# Nanobody design against shikimate kinase

Target, shikimate kinase from Helicobacter sp. 15-1451: MVNISIKFLRKKMDSGSFCSKQNLILVGFMGSGKTTVGRLLAQERGLFLLDTDMLIESKVGYQIAQIFARFGEPYFRNLEKELFQWLKTSVRGAVVATGGGLPIHCENINQAGKVFYLQMEFEQILQRLSQDECDKRPLFQDIERTRILFQARIPIYEACADAMIDASLDSADIVQQILEIVD

Starting nanobody, numbered sequentially along the chain: EVQLVESGGGLVQPGGSLRLSCAASGRTISTYDMGWYRQAPGKGRELVAGIFGKKGATGYADSVKGRFTISRDNAKNTLYLQMNSLRPEDTAVYYCAFSSGDFAYVTDDELYYWGQGTLVTVSS

Structure prediction before any mutation:
């Protein structure tokens, strides 16, 4: 579905430059703004945004938590690997917002495009989420567990990233940082 | 059926060391999020050390950082907790836990697999 849309746009947008462009891949912990930044970045470049969790939800017909509960983690991880393989082999010139666990469970993310780590301090994530998100997100019901998970994931995001982005800034400034690296 | 069996607890003096083991069966643990939790009398369970995903990145509660080391032996399908420089406040029942999913998406404790626990007592 998404691959077909990219092919249609590719014919209309640019001959040489679009054909040679990598995907722009955003990684980072939950609450780092990957989807918001991805949407703005895609708008600036005239590209489609692919959200890996939304693609999986659309494919299965359930929310991610329901997929885990109904079908188990091996099932979800197989979907994630299939999606990532498709990104590597068939998708070009898209902005990709990844689920927080995709870099944890998939190898060689940068084979699918240029990887940007949206870095935030854990306390900044908590502040951004405190009013609307923490009460609604089971992950933030146990803050100390979440802090341990966050700290453990930092080296993984750093290792797969081609560039580090200060995600504590406004979304427009974050996009500008990314554009300065890409251009 | 997934089973987790903890061992290695006991009575130890302050400053001493213990090594906890968690033997897993029914599933290969090498790709999952796992952790050691502890529960002191009258308190809730708390995660003290985690090992995450196939890449095996580790994280620690501030209260144990530098003293405890989590590790995983994939060939033995076993999780370990090396506890050094033990203090009386480390006294607790220690549980091995295995998430049925990624911690970022599945945080309901009912979806975790838990061992029976092993008692660690740190006392003079």
């Amino acid at each position: 579905m998404v691959n077909i849309s990219i092919k249609f746009l590719r014919k209309k947008m640019d001959s040489g430059s679009f054909c040679s462009k990598q995907n722009l891949i955003l990684v980072g912990f939950m609450g780092s703004g990957k989807t918001t930044v991805g949407r703005l970045l895609a708008q600036e470049r005239g590209l489609f945004l692919l959200d890996t969790d939304m693609l999986i939800e659309s494919k299965v017909g359930y929310q991610i938590a329901q997929i885990f509960a109904r079908f188990g983690e091996p099932y979800f991880r197989n979907l994630e690997k299939e999606l990532f393989q498709w990104l590597k082999t068939s998708v070009r010139g898209a902005v990709v917002a990844t689920g927080g666990g995709l870099p944890i469970h998939c190898e060689n993310i940068n084979q699918a495009g240029k990887v940007f780590y949206l870095q935030m301090e854990f306390e900044q994530i908590l502040q951004r989420l405190s009013q609307d998100e923490c009460d609604k997100r089971p992950l933030f019901q146990d803050i100390e567990r979440t802090r341990i998970l966050f700290q453990a994931r930092i080296p993984i995001y750093e290792a797969c990233a081609d560039a580090m982005i200060d995600a504590s800034l406004d979304s427009a400034d974050i996009v500008q940082q990314i554009l300065e690296i890409v251009d | 059926e997934v089973q987790l069996v903890e061992s290695g607890g006991g009575l130890v003096q302050p400053g001493g060391s213990l090594r906890l083991s968690c033997a897993a069966s029914g599933r290969t643990i090498s790709t999952y999020d796992m952790g050691w939790y502890r529960q002191a009398p009258g308190k809730g369970r708390e995660l003290v050390a985690g090992i995450f995903g196939k890449k095996g990145a580790t994280g620690y509660a501030d209260s144990v950082k530098g003293r405890f080391t989590i590790s995983r032996d994939n060939a033995k399908n076993t999780l370990y907790l090396q506890m050094n420089s033990l203090r009386p406040e480390d006294t607790a029942v220690y549980y091995c836990a295995f998430s049925s999913g990624d911690f970022a998406y599945v945080t309901d404790d009912e979806l975790y697999y838990w061992g029976q626990g092993t008692l660690v007592t740190v006392s003079s």

Every structure and outcome here is a computer prediction, not an experimental measurement.

## Contacts across the binding loops

Problem: How does F103Y+T107V, in CDR3, compare with the starting nanobody?

Solution: Predicted affinity falls sharply. The starting design's Phe103 packs against target Arg145 and Leu149, and its Thr107 against Pro138. The variant adds a hydroxyl at one site and removes one at the other, but has no reliable pose to show which matters. The starting design remains the parent, the best design so far.

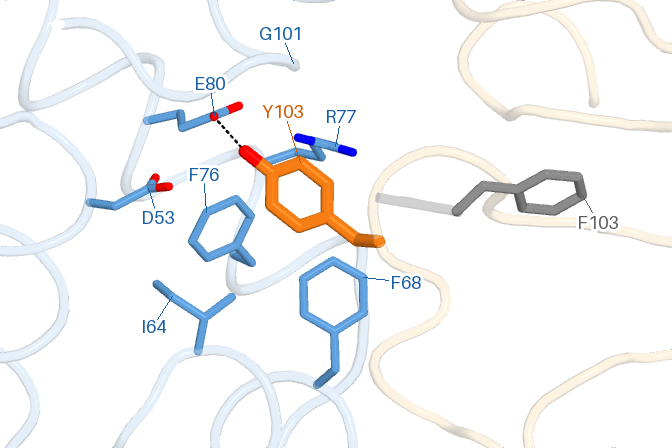
F103Y near target Asp53, Phe68 and Arg77, with old side chains gray, new ones orange and target residues blue. In every panel, a dashed line is a polar contact in that particular model; the description keeps to bonds found in a majority of the models.

Problem: What follows from G53N+G59M in CDR2, together with S99T in CDR3?

Solution: This is a much poorer predicted binder, with no dependable pose. The parent's Gly53 grazes target Ile104 and His105, Gly59 grazes Ile148 and Ala152, and Ser99 brushes Glu73. Larger residues may crowd the interface or restrict backbone shapes that glycine allows.

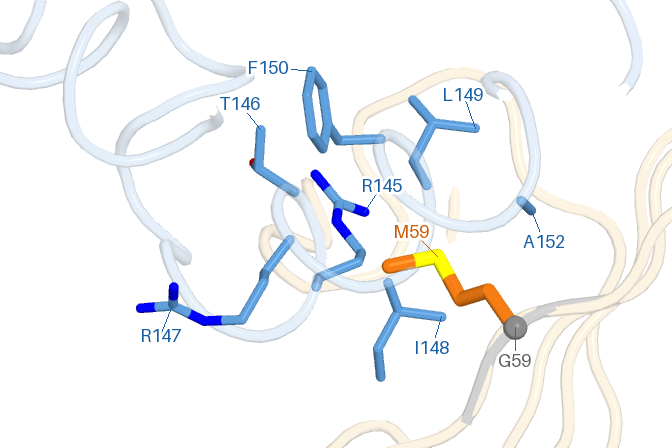
G59M overlaid on the parent's pose, near target Ile148, Leu149 and Ala152.

Problem: How does A57S+G59L+V106T, spanning CDR2 and CDR3, fare?

Solution: The result is a large predicted loss. Binder Ala57 packs on target Ala152 and Ile156, and Val106 on Phe68. Hydroxyls may suit these nonpolar contacts poorly, and leucine may not fit at 59, but the variant cannot be placed with confidence.

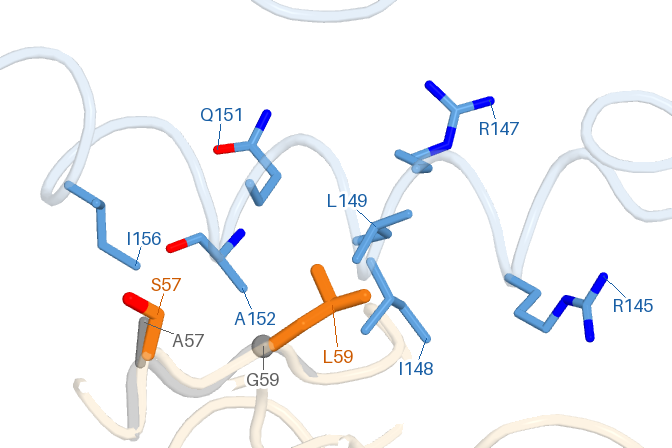
G59L and A57S overlaid on the parent's pose, near target Ile148, Ala152 and Ile156.

Problem: What does Y32K+G59Y+G101F, with a substitution in each CDR, do?

Solution: The variant is predicted to bind far more weakly. The parent's Tyr32 rests on target Glu73, and Gly101 skims Phe68 and Glu73. Lysine could complement the glutamate, but aromatic rings replacing glycines need considerable room. No credible pose emerges to test either idea.

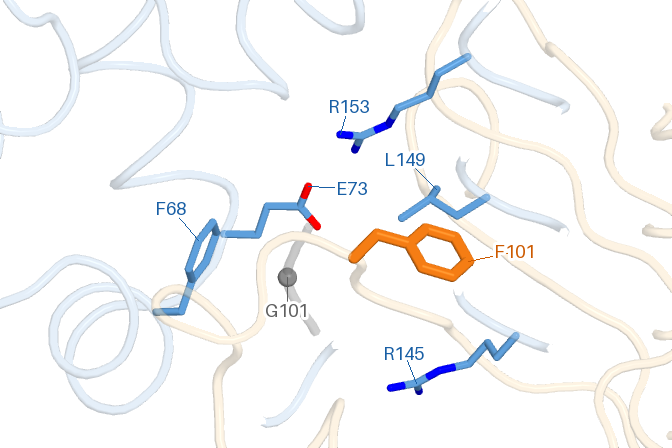
G101F overlaid on the parent's pose, near target Phe68 and Glu73.

## Around target Ile104 and His105

Problem: What is the effect of T31G in CDR1 with K54P in CDR2?

Solution: Predicted affinity rises, and this variant becomes the parent. Binder Lys54 only brushes target Glu107, whereas Pro54 packs on Ile104 and His105. Gly31 grazes His105, as threonine did. Proline's compact, rigid ring plausibly suits this patch, although neither substitution is tested alone.

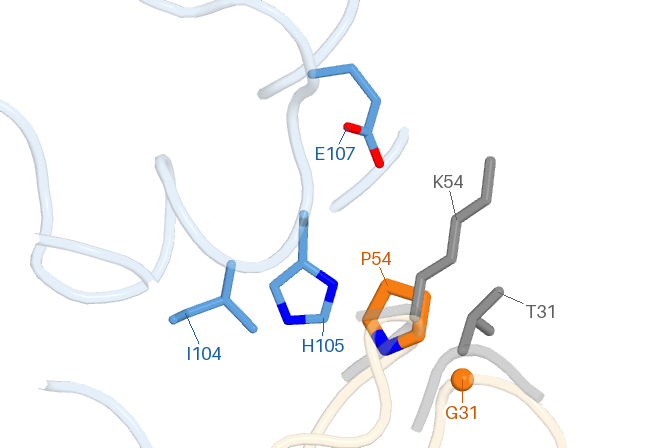
K54P and T31G beside target Ile104, His105 and Glu107.

## CDR3 and its neighboring loops

Problem: How does the new parent respond to Y32M+G53V+Y105I+Y112D, spread over all its CDRs?

Solution: A steep predicted loss follows, with no trustworthy pose. In this parent, Tyr32 packs on target Pro74, Tyr112 brushes Arg145, and Tyr105 hydrogen-bonds to Asp53 while packing on Ile64 and Phe68. Isoleucine cannot make that side-chain hydrogen bond, one possible cause alongside the replacement of binder Gly53.

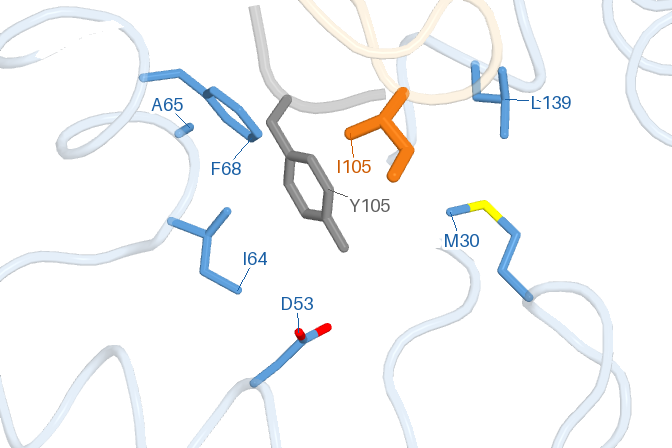
Y105I overlaid on the parent's pose, near target Asp53, Ile64 and Phe68.

Problem: What happens with S100R+F103W+A104G, all in CDR3?

Solution: The variant is a better predicted binder, and these substitutions carry forward. Binder Arg100 makes a backbone-to-backbone hydrogen bond with target Glu73, where this parent's serine has no steady contact. Trp103 packs on Arg145 as phenylalanine did, and Gly104 lightly touches Met30, Leu139, Leu149 and Arg153.

Binder Tyr105 gains packing on target Asp53 and Phe76, while Lys55 loses its bond to the Cys106 backbone. A broader ring beside a flexible glycine may help the loop settle.

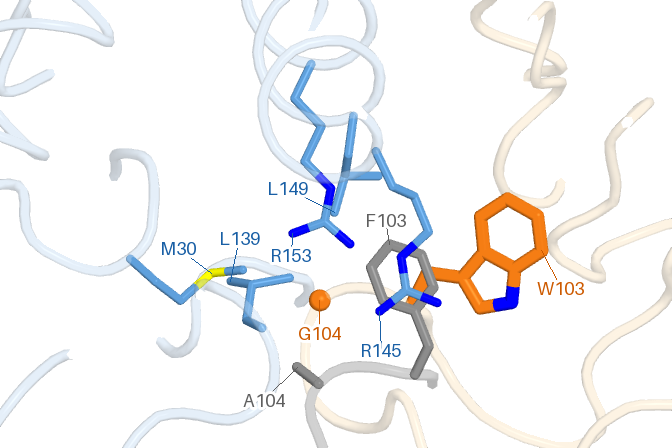
F103W and A104G near target Met30, Leu139, Arg145 and Arg153.

Problem: Where does Y32A+S99G+V106I+D108T, in CDR1 and CDR3, leave the design?

Solution: It brings a predicted gain and becomes the parent. Binder Thr108 packs on target Asp142, where Asp108 had no steady contact, so removing a like charge may help. Ile106 keeps valine's packing on Phe68 but not on Ala65. Ala32 and Gly99 give up their predecessors' contacts with Glu73.

Elsewhere, binder Arg27 gains packing on target Pro74 and Pro54 on Ile104. Lys55 regains its bond to the Cys106 backbone, while Tyr105 leaves Phe76. No single substitution can claim the gain.

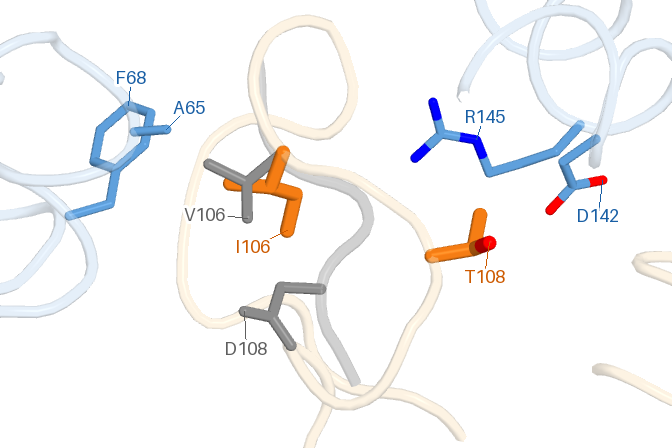
V106I and D108T near target Ala65, Phe68 and Asp142.

## The CDR2 turn and nearby positions

Problem: How does G53R+P54L in CDR2 perform with R100L in CDR3?

Solution: Predicted affinity drops steeply, and the pose is uncertain. The substitutions enlarge binder Gly53 and replace the proline lying on target Ile104 and His105. They also remove Arg100, which in this parent hydrogen-bonds to the Ala69 backbone, something a leucine side chain cannot do.

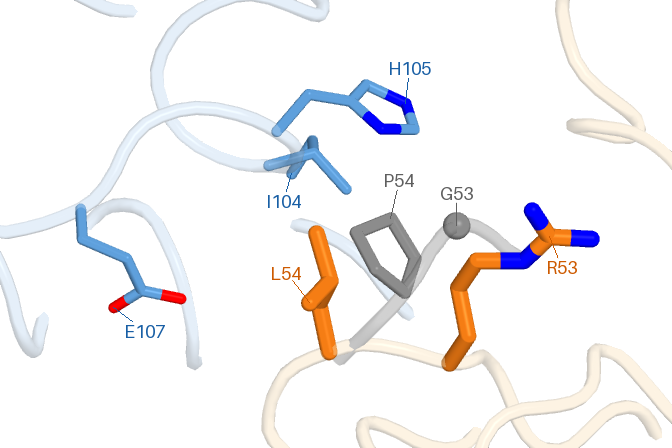
P54L and G53R near target Ile104, His105 and Glu107.

Problem: What comes of G31F+G53F+G104D+T107R, across the CDRs?

Solution: This is a far poorer predicted binder, lacking a convincing pose. Binder Gly31 and Gly53 skim target His105, Gly104 skims Met30, Leu149 and Arg153, and Thr107 packs on Pro138. Aspartate might pair with Arg153, but every replacement adds bulk, so crowding is a plausible explanation.

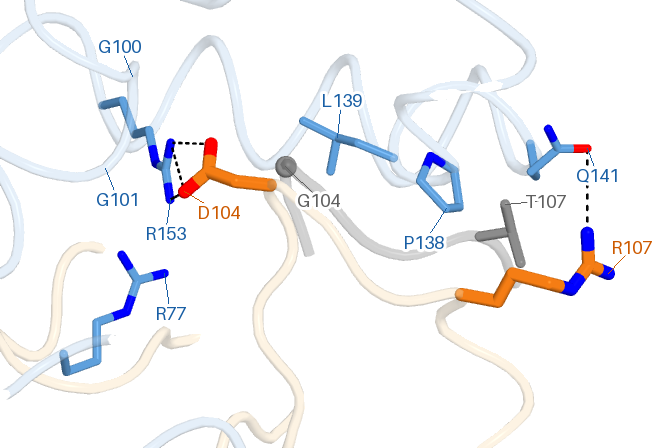
G104D and T107R near target Arg77, Pro138 and Arg153.

Problem: How does D33Y in CDR1 combine with I106V in CDR3?

Solution: The pair is predicted to bind much more weakly. Binder Tyr33 packs on target His105, whereas Asp33 grazed Arg153, but the shorter Val106 only brushes Phe68. Binder Arg27, Pro54 and Arg100 lose their contacts with Pro74, Ile104 and Ala69, respectively. The new ring contact apparently fails to offset this wider loosening.

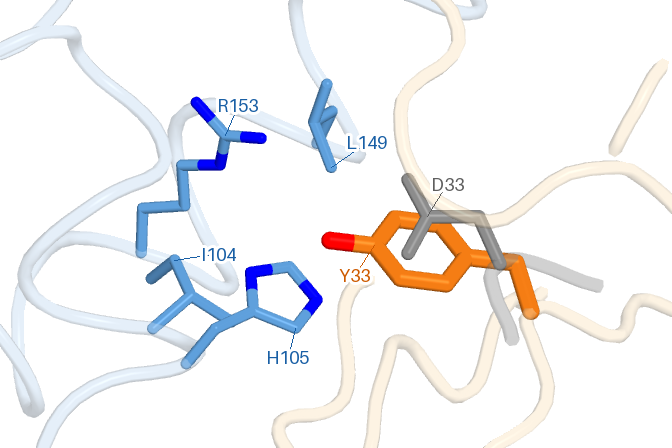
D33Y near target Ile104, His105 and Arg153.

## Along the CDR3 face

Problem: What does the CDR3 pair G101A+Y105A do?

Solution: Predicted affinity falls a long way. Binder Ala105 retains none of tyrosine's contacts with target Asp53, Ile64 and Phe68, and the pose shifts. Ala101 gains a backbone hydrogen bond to Arg153 and Asp33 bonds to His105, but CDR2 loses its hold on Ile104 and Cys106.

Binder Asp33 and Asp62 also approach the like-charged target Glu73 and Glu144. Tyr105 looks like an anchor, though G101A may contribute to the loss.

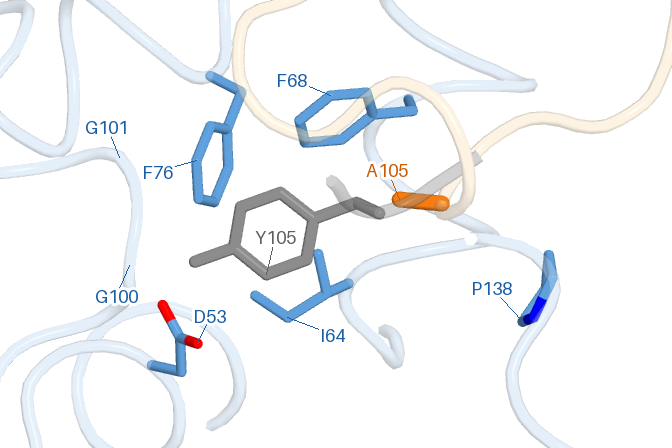
Y105A near target Asp53, Ile64 and Phe68.

Problem: How does G53H+A57G in CDR2 fare with R100Y in CDR3?

Solution: The predicted loss is large, and no pose is reliable. Binder Gly57 lacks the methyl group that packs on target Ala152 and Ile156, and Tyr100 replaces the arginine bonded to Ala69. Every variant replacing binder Gly53 has fared similarly, suggesting little room there, although each carries other substitutions.

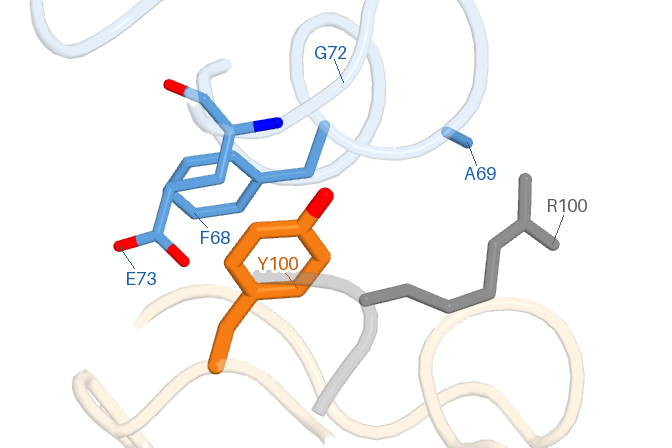
R100Y overlaid on the parent's pose, near target Phe68, Ala69 and Glu73.

Problem: What results from G99S+W103F+T108N+E110D, within CDR3?

Solution: The variant is a much poorer predicted binder. The parent's Trp103 packs on target Arg145 and bonds to it through the backbone, while Phe103 merely grazes it. Asn108 loses threonine's packing on Asp142, Ser99 brushes Glu73, and position 110 still has no steady contact. Binder Arg100 and Ile106 also lose their hold on Ala69 and Phe68, suggesting that even conservative substitutions can unseat this loop.

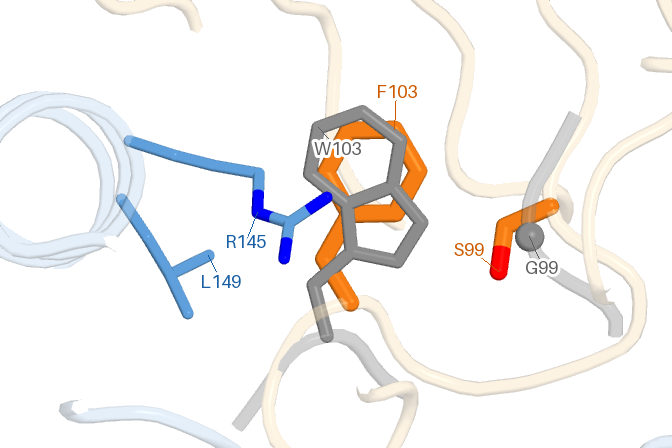
W103F and G99S, shown with target Arg145 and Leu149.

Problem: What is the outcome of G59L in CDR2 with G101A in CDR3?

Solution: Predicted binding weakens greatly, leaving no dependable pose. Binder Gly59 skims target Ile148 and Ala152, and Gly101 skims Phe68 and Glu73. Either may need glycine's size or flexibility. Every variant replacing either fares poorly, but neither is changed alone.

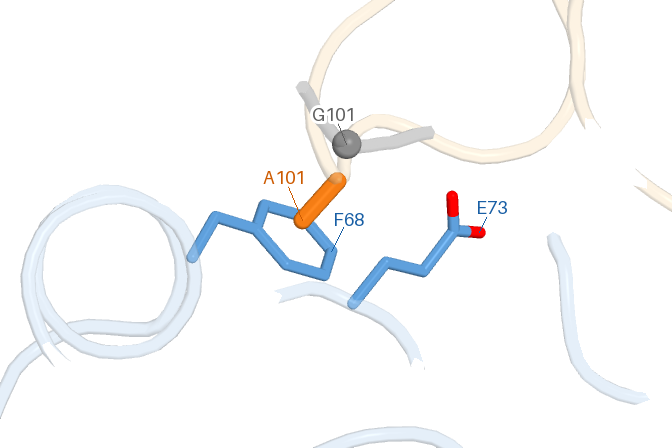
G101A overlaid on the parent's pose, near target Phe68 and Glu73.

Problem: How does the CDR3 pair G104R+T107V compare with the parent?

Solution: It gives a large predicted loss. Binder Val107 packs on target Pro138 as threonine did, while Arg104 grazes Met30 but no longer Leu149 or Arg153. The pose shifts, and binder Asp102 loses its salt bridge to Arg77 and Arg100 its bond to Ala69. Trp103 gains packing on Met30, and binder Asp33 replaces Asp102 near the like-charged Glu73. A long, positive side chain may be unwelcome among the target's arginines.

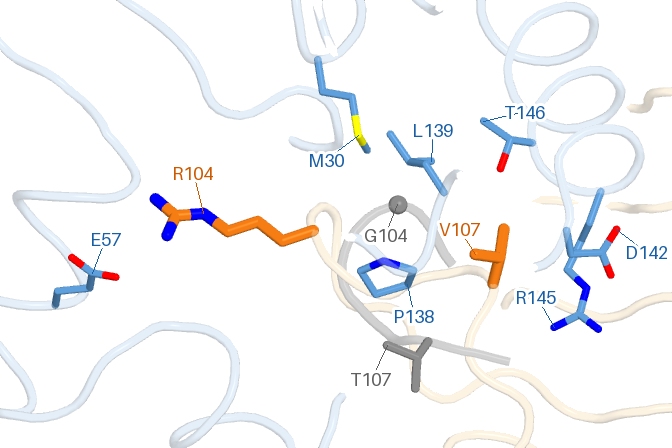
T107V and G104R with the parent overlaid on the new pose, near target Met30, Pro138 and Arg145.

## What this target wants from a binder

The best design carries T31G+Y32A+K54P+S99G+S100R+F103W+A104G+V106I+D108T. It has a confidently modelled interface and is predicted to bind far more tightly than the start.

Final nanobody: EVQLVESGGGLVQPGGSLRLSCAASGRTISGADMGWYRQAPGKGRELVAGIFGPKGATGYADSVKGRFTISRDNAKNTLYLQMNSLRPEDTAVYYCAFGRGDWGYITTDELYYWGQGTLVTVSS

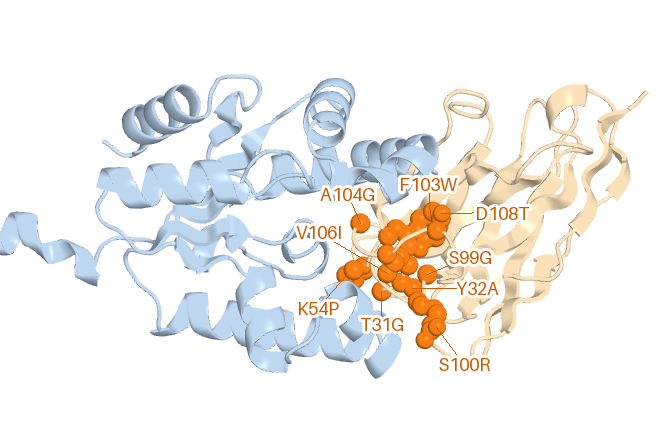
The final complex, with the target pale blue, the binder pale orange and side chains that differ from the start as orange spheres.

In CDR3, the predictions favor an acidic Asp102 paired with target Arg77 and Arg153, despite nearby Glu73. They also favor Tyr105, whose ring and hydroxyl suit Ile64, Phe68 and Asp53, and a broad Trp103 against Arg145. Binder Arg100 bonds to the Ala69 backbone, nonpolar Ile106 covers Phe68, and small, uncharged Thr107 and Thr108 meet Pro138 and Asp142.

In CDR2, the favored surface is largely nonpolar: Phe52 and Ala57 against target residues from Ile148 to Ile156, and Pro54 on Ile104 and His105. Binder Lys55 adds hydrogen bonds to the Pro103 and Cys106 backbones.

The predictions argue against enlarging binder Gly53, Gly59, Gly101 or Gly104, removing the Tyr105 ring, or shrinking Trp103 and Ile106. Because all substitutions are tested in combination, these preferences remain inferences.